Q: What is the target?

A: It is the phenylacetic acid degradation protein PaaD from a Rhodospirillaceae bacterium, possibly just one domain of it. The binder is a nanobody of 113 residues. Every structure and every effect on binding described here is a computed prediction, with nothing measured.

Q: These are the sequences, each numbered sequentially rather than by an antibody scheme.

Target: MNSTETAKKVASKILERDKTCRSMGICLEYINEGTATLSLEIKEQHVNGHGICHGGIIFTLSDSAFAFACNSRNAASVAQHASVTFIKPADLGDKLFATAKEISLVKRNGIYDVTVTNQNANVIAEFRGYSRTIKGPVLKEN

Starting nanobody: DVQLQASGGGSVQAGGSLRLSCVASQNILDLIAMGWYRQVPGSQRERVALIIASNKFYAGSVEGRFTISRDNAKNSIYLQMNNLKPEDSAVYYCRALLGRHYWGQGTQVTVSS

This is the structural model for those sequences.
């Protein structure tokens, strides 16, 4: 099974079990080894009283993209640290895209950058995640 | 640096068609976004069409007439422009996002009445 097929199978398994992504409306757009793109349409449940998307929603979208990317090699991985910088507000009706890219992977420690854009390709946020590989694969043997 | 080479501009009568091409110097799967913008003298560049992942977005003035597509094997995107109008006359620019925005050289599209 090549690296792209592995990444797709891992992503499918994670999506099957991830109730947070499902309940928030987060969708998988693209997956490959070390990279993932997720999307979210900003609706009333995501915004504050001024129609501005809560930063925590943007963080969750980014963290989800990071999780798909860092698990894409079938080496189960968890977040150890993450940071986000909010650059531009997101508004009701926006469609956000979070693209995670692997920056480095040394032994059990990975670093991933996530860029969040809207439908106009304006940057909304920048996020960096630090992952740690744990015991076991994501996909269990049949 | 991402280098973008745009081509396919030219002159056409109203109602005609043109296809623009843009080739990127690196794998377009590594780019966050790619698309087409246009500019008439004295105005700012305006978005015409974008691809982000597999999603396509169009300016209202071109929706239904223009189609953006990509060919990952050729590291290229295309803009098929149908039913062209004189107001579509502009310099068209290819744009990519990776860390920062990169622009190709413009290609002139001229639509005569």
């Amino acid at each position: 099974m090549n690296s792209t097929e592995t990444a797709k199978k891992v992503a499918s398994k994670i999506l099957e079990r991830d109730k947070t992504c499902r309940s928030m409306g987060i969708c998988l757009e693209y997956i490959n080894e070390g990279t993932a793109t997720l999307s979210l349409e900003i609706k009333e449940q995501h915004v504050n009283g001024h129609g501005i998307c809560h930063g925590g929603i943007i963080f969750t979208l980014s963290d989800s993209a990071f999780a798909f990317a860092c698990n894409s090699r079938n080496a189960a991985s968890v977040a150890q640290h993450a940071s986000v910088t909010f650059i531009k507000p997101a508004d009701l009706g926006d469609k956000l895209f979070a693209t995670a890219k692997e920056i480095s992977l040394v032994k059990r420690n990975g670093i991933y950058d996530v860029t969040v854009t809207n439908q106009n390709a304006n940057v909304i946020a920048e996020f960096r995640g630090y992952s740690r590989t744990i015991k076991g694969p994501v996909l269990k043997e049949n | 640096d991402v280098q973008l080479q745009a081509s396919g501009g030219g002159s056409v009568q109203a109602g005609g068609s043109l296809r623009l091409s843009c080739v990127a110097s690196q794998n377009i799967l590594d780019l966050i976004a790619m698309g087409w913008y246009r500019q008439v003298p004295g105005s700012q560049r305006e978005r015409v069409a974008l691809i982000i992942a597999s999603n396509k977005f169009y300016a209202g003035s071109v929706e239904g007439r223009f189609t953006i597509s990509r060919d990952n094997a050729k590291n290229s995107i295309y803009l098929q422009m149908n039913n062209l109008k004189p107001e579509d006359s502009a310099v068209y620019y290819c744009r990519a996002l990776l860390g920062r925005h990169y622009w190709g050289q413009g290609t002139q599209v001229t639509v005569s009445s």

Where is the site?

A: It spans the target's strand residues Glu29, Tyr30, Thr37, Lys95, Phe97, Thr99, Lys101, Thr115 and Thr117, plus loop residues Asn118 to Ala121 and Val123. The starting nanobody is the current lead until a variant outperforms it.

Q: After replacing the binder's Leu97 with Val, in CDR3, does predicted binding go down?

A: Yes, it goes down. Leu97 only grazes the target's Thr117, Ala121 and Val123, yet with Val the binder has no reliable placement. The shorter side chain may fall short of that patch.

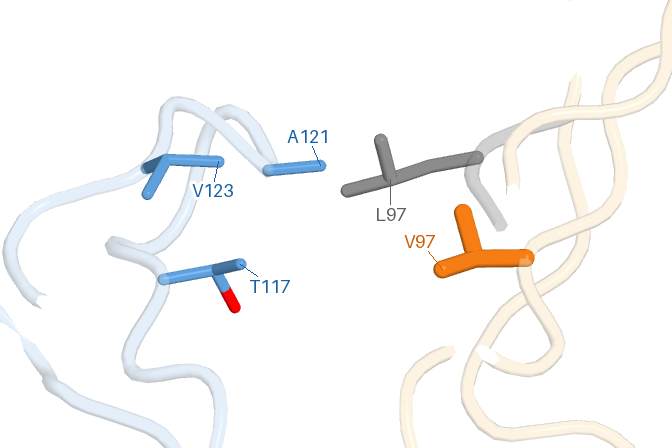
Leu97 to Val near the target's Thr117, Ala121 and Val123, with the old side chain gray, the new one orange and target residues blue. Here and below, any dashes link polar atoms that lie close in one sampled model; the text counts only contacts that most of the models share.

Q: Is binding impaired by Ala53 to Val, in CDR2?

A: Yes, it is predicted to be severely impaired. Ala53 lightly brushes the target's Glu29 and Thr37, and the Val variant's position is uncertain. Branching close to the backbone may fit poorly here.

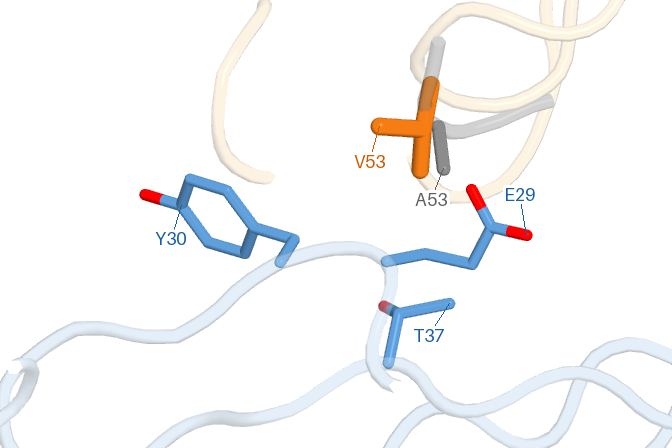
Ala53 to Val beside the target's Glu29, Tyr30 and Thr37.

Q: Does Asn55 to Lys, also in CDR2, reduce affinity for the target?

A: Yes, it reduces predicted affinity. Asn55 hydrogen-bonds to the target's Glu29 and Lys95 and rests against its Phe97. The Lys variant cannot be placed with confidence. Lysine could pair with the glutamate, but may be repelled by Lys95.

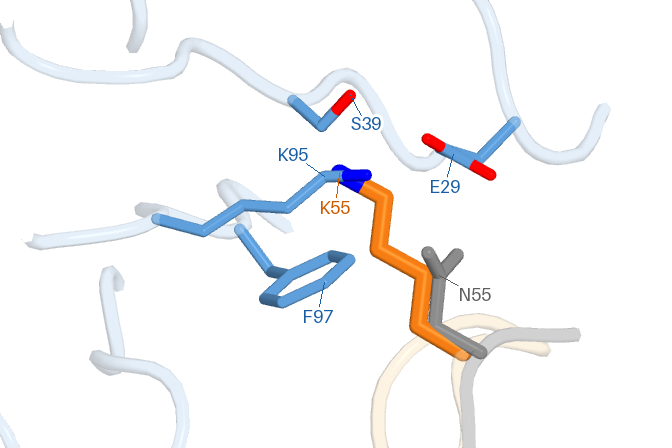
Asn55 to Lys, overlaid on the earlier pose, with the target's Glu29, Lys95 and Phe97.

Q: Predict the direction in which Ile52 to Val, in CDR2, shifts affinity.

A: Downward; affinity likely drops steeply. Ile52 nestles against the target's Phe97, Gln119 and Ala121, while Val yields no dependable binding arrangement. Removing a methyl group may leave a snug space underfilled.

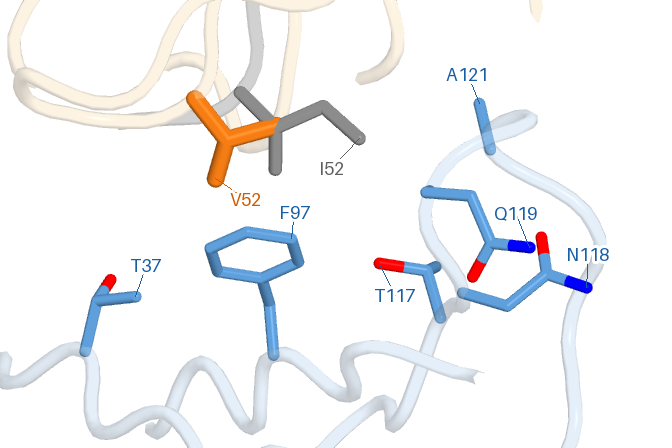
Ile52 to Val among the target's Phe97, Gln119 and Ala121.

Q: With both Phe57 to Leu in CDR2 and Leu97 to Phe in CDR3, does binding go down?

A: Yes, predicted binding goes far down. In the current lead, the binder's Phe57 lies against the target's Phe97 and Gln119, and its Leu97 skims Thr117, Ala121 and Val123. The variant has no trustworthy pose, and either replacement could be responsible.

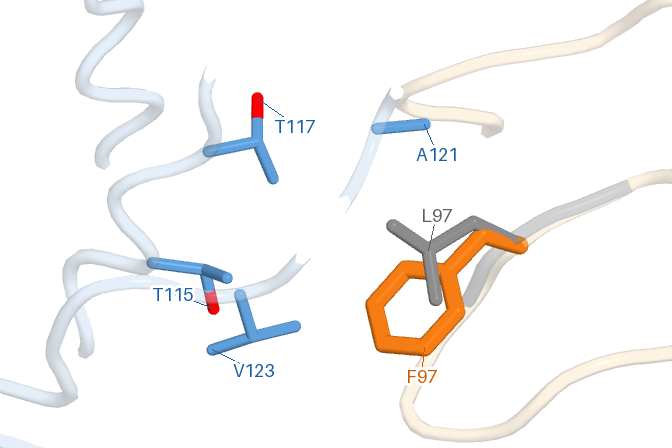
The binder's Leu97 to Phe, overlaid on the earlier pose, near the target's Thr117, Ala121 and Val123.

Q: Is binding impaired by Asp30 to Tyr, in CDR1, combined with Ile52 to Val?

A: Yes, heavily, according to the prediction. The binder's Asp30 makes a backbone hydrogen bond with the target's Lys101, and Ile52 meets the target's Phe97, Gln119 and Ala121. The variant's placement is unresolved. Since Val52 alone already does great damage, this says little about tyrosine.

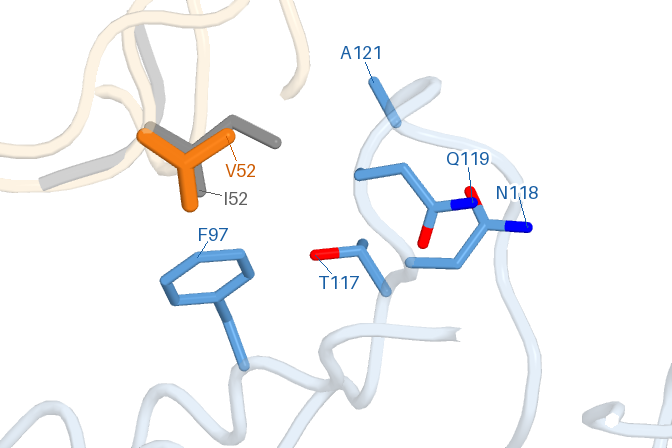
Ile52 to Val near the target's Phe97, Thr117, Gln119 and Ala121.

Q: Does Ala53 to Arg, together with Asn55 to His, reduce affinity?

A: No, it raises predicted affinity, and this variant becomes the current lead. Where Ala53 scarcely reached the target, Arg53 lies along its Glu29, Tyr30 and Thr37 and hydrogen-bonds to Thr37. His55 keeps the hydrogen bond to Glu29 and gives up the one to Lys95, while resting against both residues and the target's Phe97. The binder's framework residue Arg47 also gains a hydrogen bond to the target's Gln119 backbone.

Arginine's reach and positive charge plausibly suit a surface bearing a glutamate, and histidine offers a flat ring that can hydrogen-bond. Because they arrive together, neither can take the credit alone.

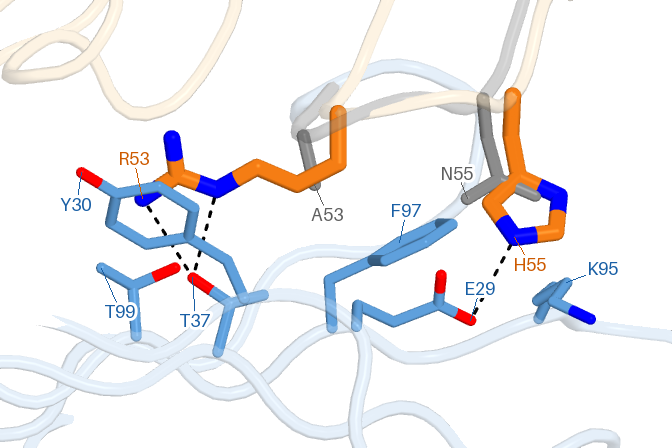
Ala53 to Arg and Asn55 to His with the target's Glu29, Tyr30, Thr37, Lys95 and Phe97.

Q: In which direction does Leu98 to Gln, in CDR3, shift affinity?

A: Upward; affinity likely rises, and Gln98 joins the current lead. Both side chains make only glancing contact with the target's Lys101, and the binder's Arg47 loses its bond to the Gln119 backbone, so the contacts do not explain the gain. A polar amide may simply be more comfortable beside a lysine.

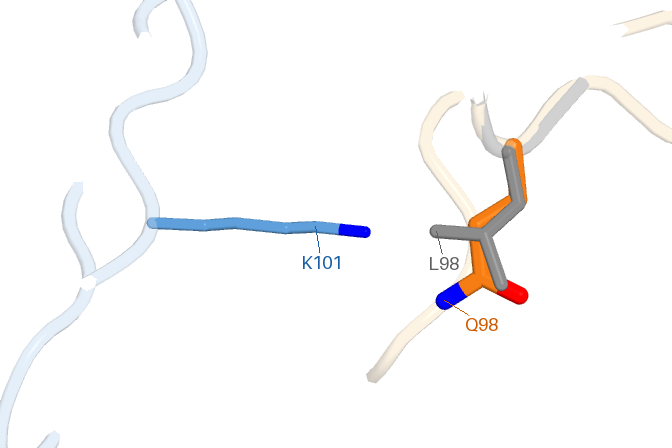
Leu98 to Gln beside the target's Lys101.

Q: After the Arg53 to Val replacement, does binding go down?

A: Yes, predicted binding falls sharply. Val still touches the target's Glu29 and Thr37, but loses the Tyr30 contact and cannot form the hydrogen bond to Thr37. The binder's Arg47 regains its bond to Gln119 and its Leu97 settles against Val123, apparently without making up the loss.

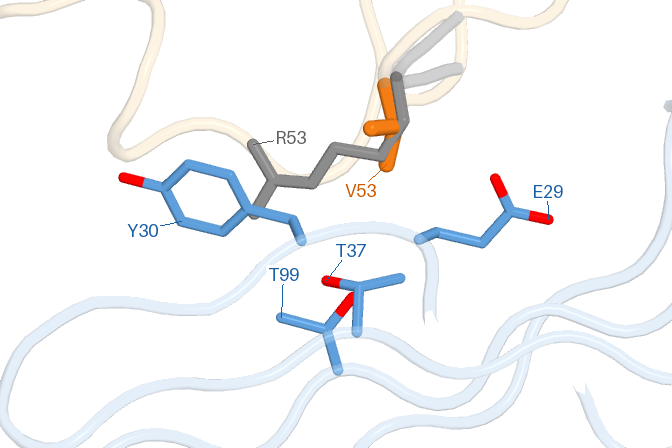
Arg53 to Val facing the target's Glu29, Tyr30 and Thr37.

Q: Is binding impaired by Arg53 to His?

A: Yes, it is predicted to be badly impaired. His keeps the contacts with the target's Tyr30 and Thr37, hydrogen bond included, but no longer reaches Glu29. Being shorter and mostly uncharged, it may be a poor substitute near that acidic residue.

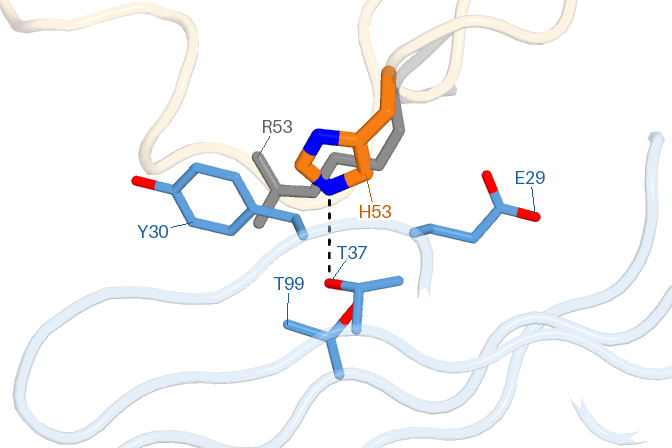
Arg53 to His with the target's Glu29, Tyr30 and Thr37.

Q: Does Leu50 to Tyr, in CDR2, reduce affinity?

A: Yes, it greatly reduces modelled affinity. Leu50 sits against the target's Asn120 and Ala121. Tyr extends that contact to Gln119 and hydrogen-bonds to the backbone of Gln119, Asn120 and Ala121, but the binder's Asp30 loses its backbone bond with the target's Lys101. The bulky ring may shift the whole nanobody, at a cost that outweighs the local gains.

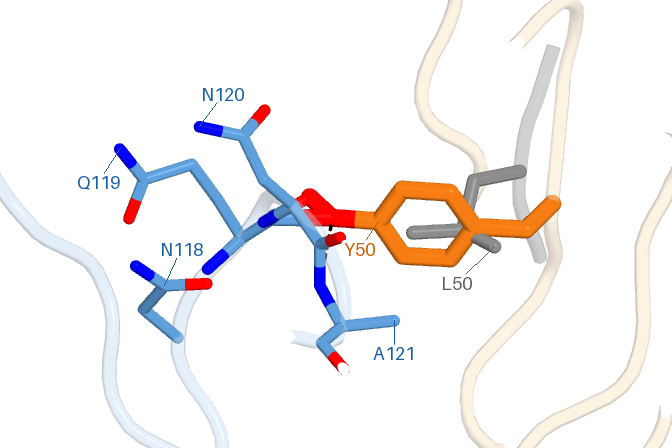
Leu50 to Tyr against the target's Gln119, Asn120 and Ala121.

Q: Predict which way Ile52 to Leu moves affinity.

A: Downward; a large drop is expected. Both residues contact the target's Phe97 and Gln119, and the binder's Leu97 even gains contact with Thr117, so the contacts offer no explanation. As Val also fares poorly, this position probably needs both the size and the branching pattern of isoleucine.

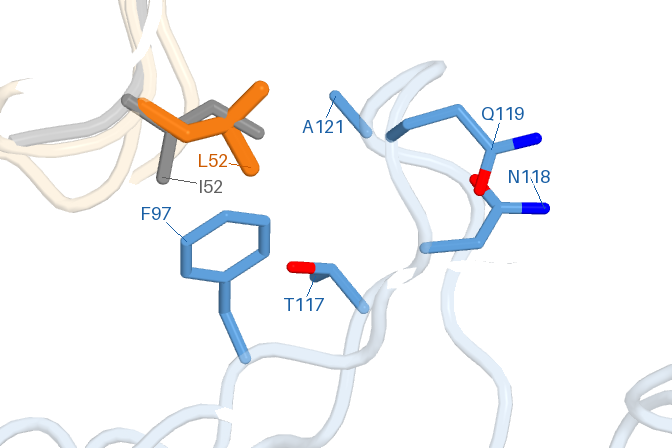
Ile52 to Leu beside the target's Phe97 and Gln119.

Q: After the Leu50 to Ile replacement, does binding go down?

A: No, predicted binding goes up instead, and Ile50 is carried into the current lead. It touches the target's Asn120 and Ala121 just as Leu does, while the binder's Leu97 now rests against Val123. A change of shape without tyrosine's extra bulk may let the nanobody sit more closely on this loop.

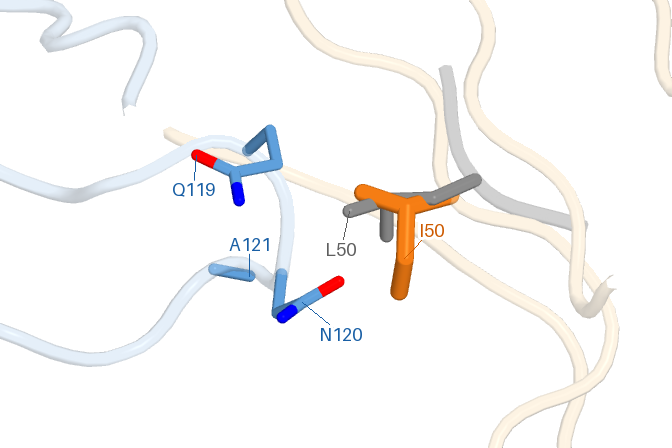
Leu50 to Ile next to the target's Asn120 and Ala121.

Q: Is binding impaired by Arg53 to Asp?

A: Yes, the predicted impairment is severe. In the current lead, Arg53 contacts the target's Tyr30 and Thr37 and hydrogen-bonds to the latter. With Asp, no convincing pose emerges. Its short side chain would bring negative charge near the target's Glu29, where repulsion is plausible.

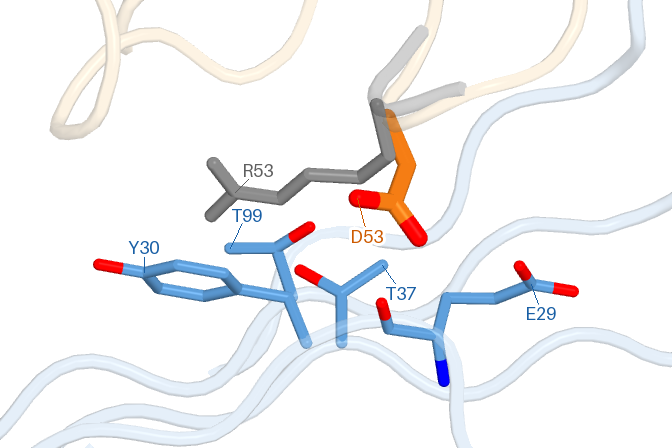
Arg53 to Asp, overlaid on the earlier pose, with the target's Glu29, Tyr30 and Thr37.

Q: Does Phe57 to Leu, on its own, reduce affinity?

A: Yes, it cuts predicted affinity sharply. Leu keeps the contact with the target's Gln119 but loses the one with its Phe97, and the backbone bond between the binder's Asp30 and the target's Lys101 disappears. Contact between the aromatic rings probably helps hold the nanobody in place.

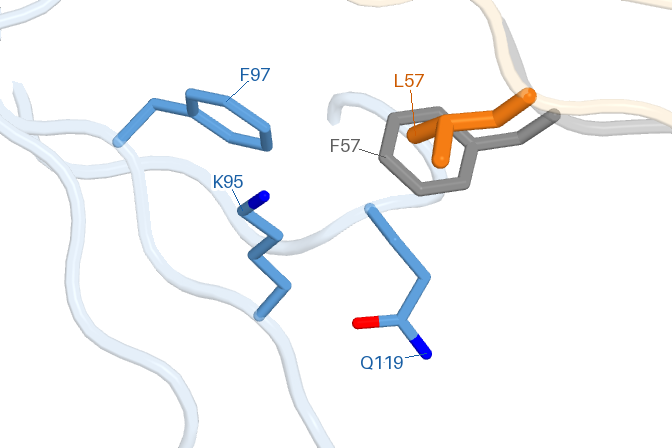
Phe57 to Leu near the target's Phe97 and Gln119.

Q: Predict the direction in which Arg53 to Tyr shifts affinity.

A: Downward; affinity likely drops a long way. Tyr preserves the contacts with the target's Tyr30 and Thr37, including the hydrogen bond. The binder's Leu29 newly meets the target's Tyr30, and His55 meets Lys95. However, Ile50 loses the target's Ala121 and Leu97 loses Val123. The rigid, uncharged ring may favor one side of the site at the other's expense.

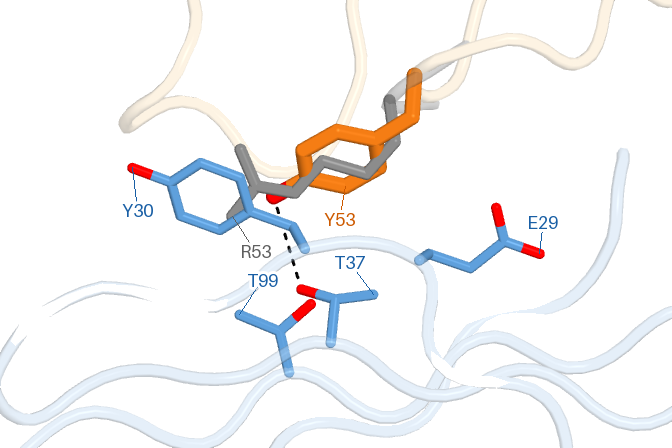
Arg53 to Tyr with the target's Glu29, Tyr30 and Thr37.

Q: With Ile50 now in place, does binding go down after Arg53 to His?

A: Yes, predicted binding goes down, though by less than with the earlier His variant. His matches arginine's contacts with the target's Tyr30 and Thr37, hydrogen bond and all, and the binder's Leu29 gains contact with that tyrosine. The contacts do not account for the decline, which may reflect arginine's charge or flexibility.

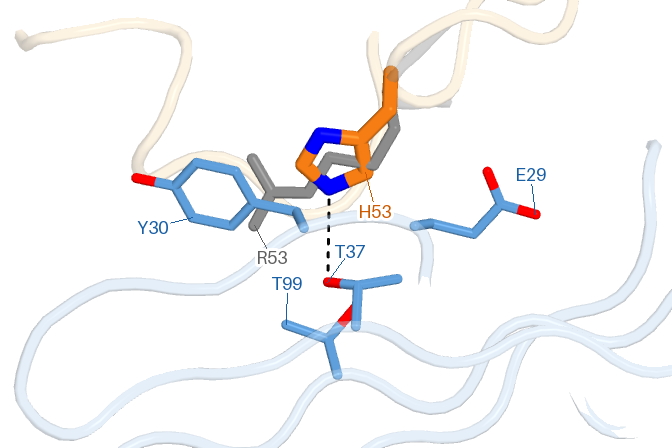
Arg53 to His beside the target's Glu29, Tyr30 and Thr37.

Q: Which design is best overall?

A: The one carrying Leu50 to Ile, Ala53 to Arg, Asn55 to His and Leu98 to Gln. It is predicted to bind far better than the starting nanobody, and its interface is modelled with confidence.

Its sequence is: DVQLQASGGGSVQAGGSLRLSCVASQNILDLIAMGWYRQVPGSQRERVAIIIRSHKFYAGSVEGRFTISRDNAKNSIYLQMNNLKPEDSAVYYCRALQGRHYWGQGTQVTVSS

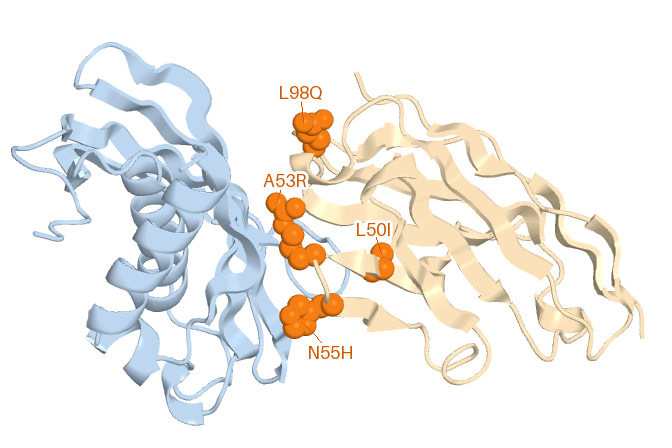
The whole final complex, with the target pale blue, the binder pale orange and side chains that differ from the start as orange spheres.

Q: What does this target want from a binder?

A: The predictions favor an interface carried mainly by CDR2. The target's Phe97 is met by the binder's Ile52, which has the preferred aliphatic shape, and by the aromatic Phe57. Ile50 provides a compact hydrophobic contact with the target's Asn120 and Ala121. Long, positive Arg53 lies against the target's Tyr30 and hydrogen-bonds to Thr37. His55 bonds to Glu29, although its benefit is seen only together with Arg53.

Around that core, the binder's Asp30 makes a backbone bond with the target's Lys101, Ile32 rests on Thr99 and Thr115, Arg47 on Asn120, and Leu97 on Val123. Polar Gln is preferred to Leu at binder position 98.

On the binder, the predictions argue against Tyr at 50, Val or Leu at 52, Val, His, Asp or Tyr at 53, Lys at 55, Leu at 57 and Val at 97. They appear to reward side-chain shape and charge that suit the whole site more than added local contacts.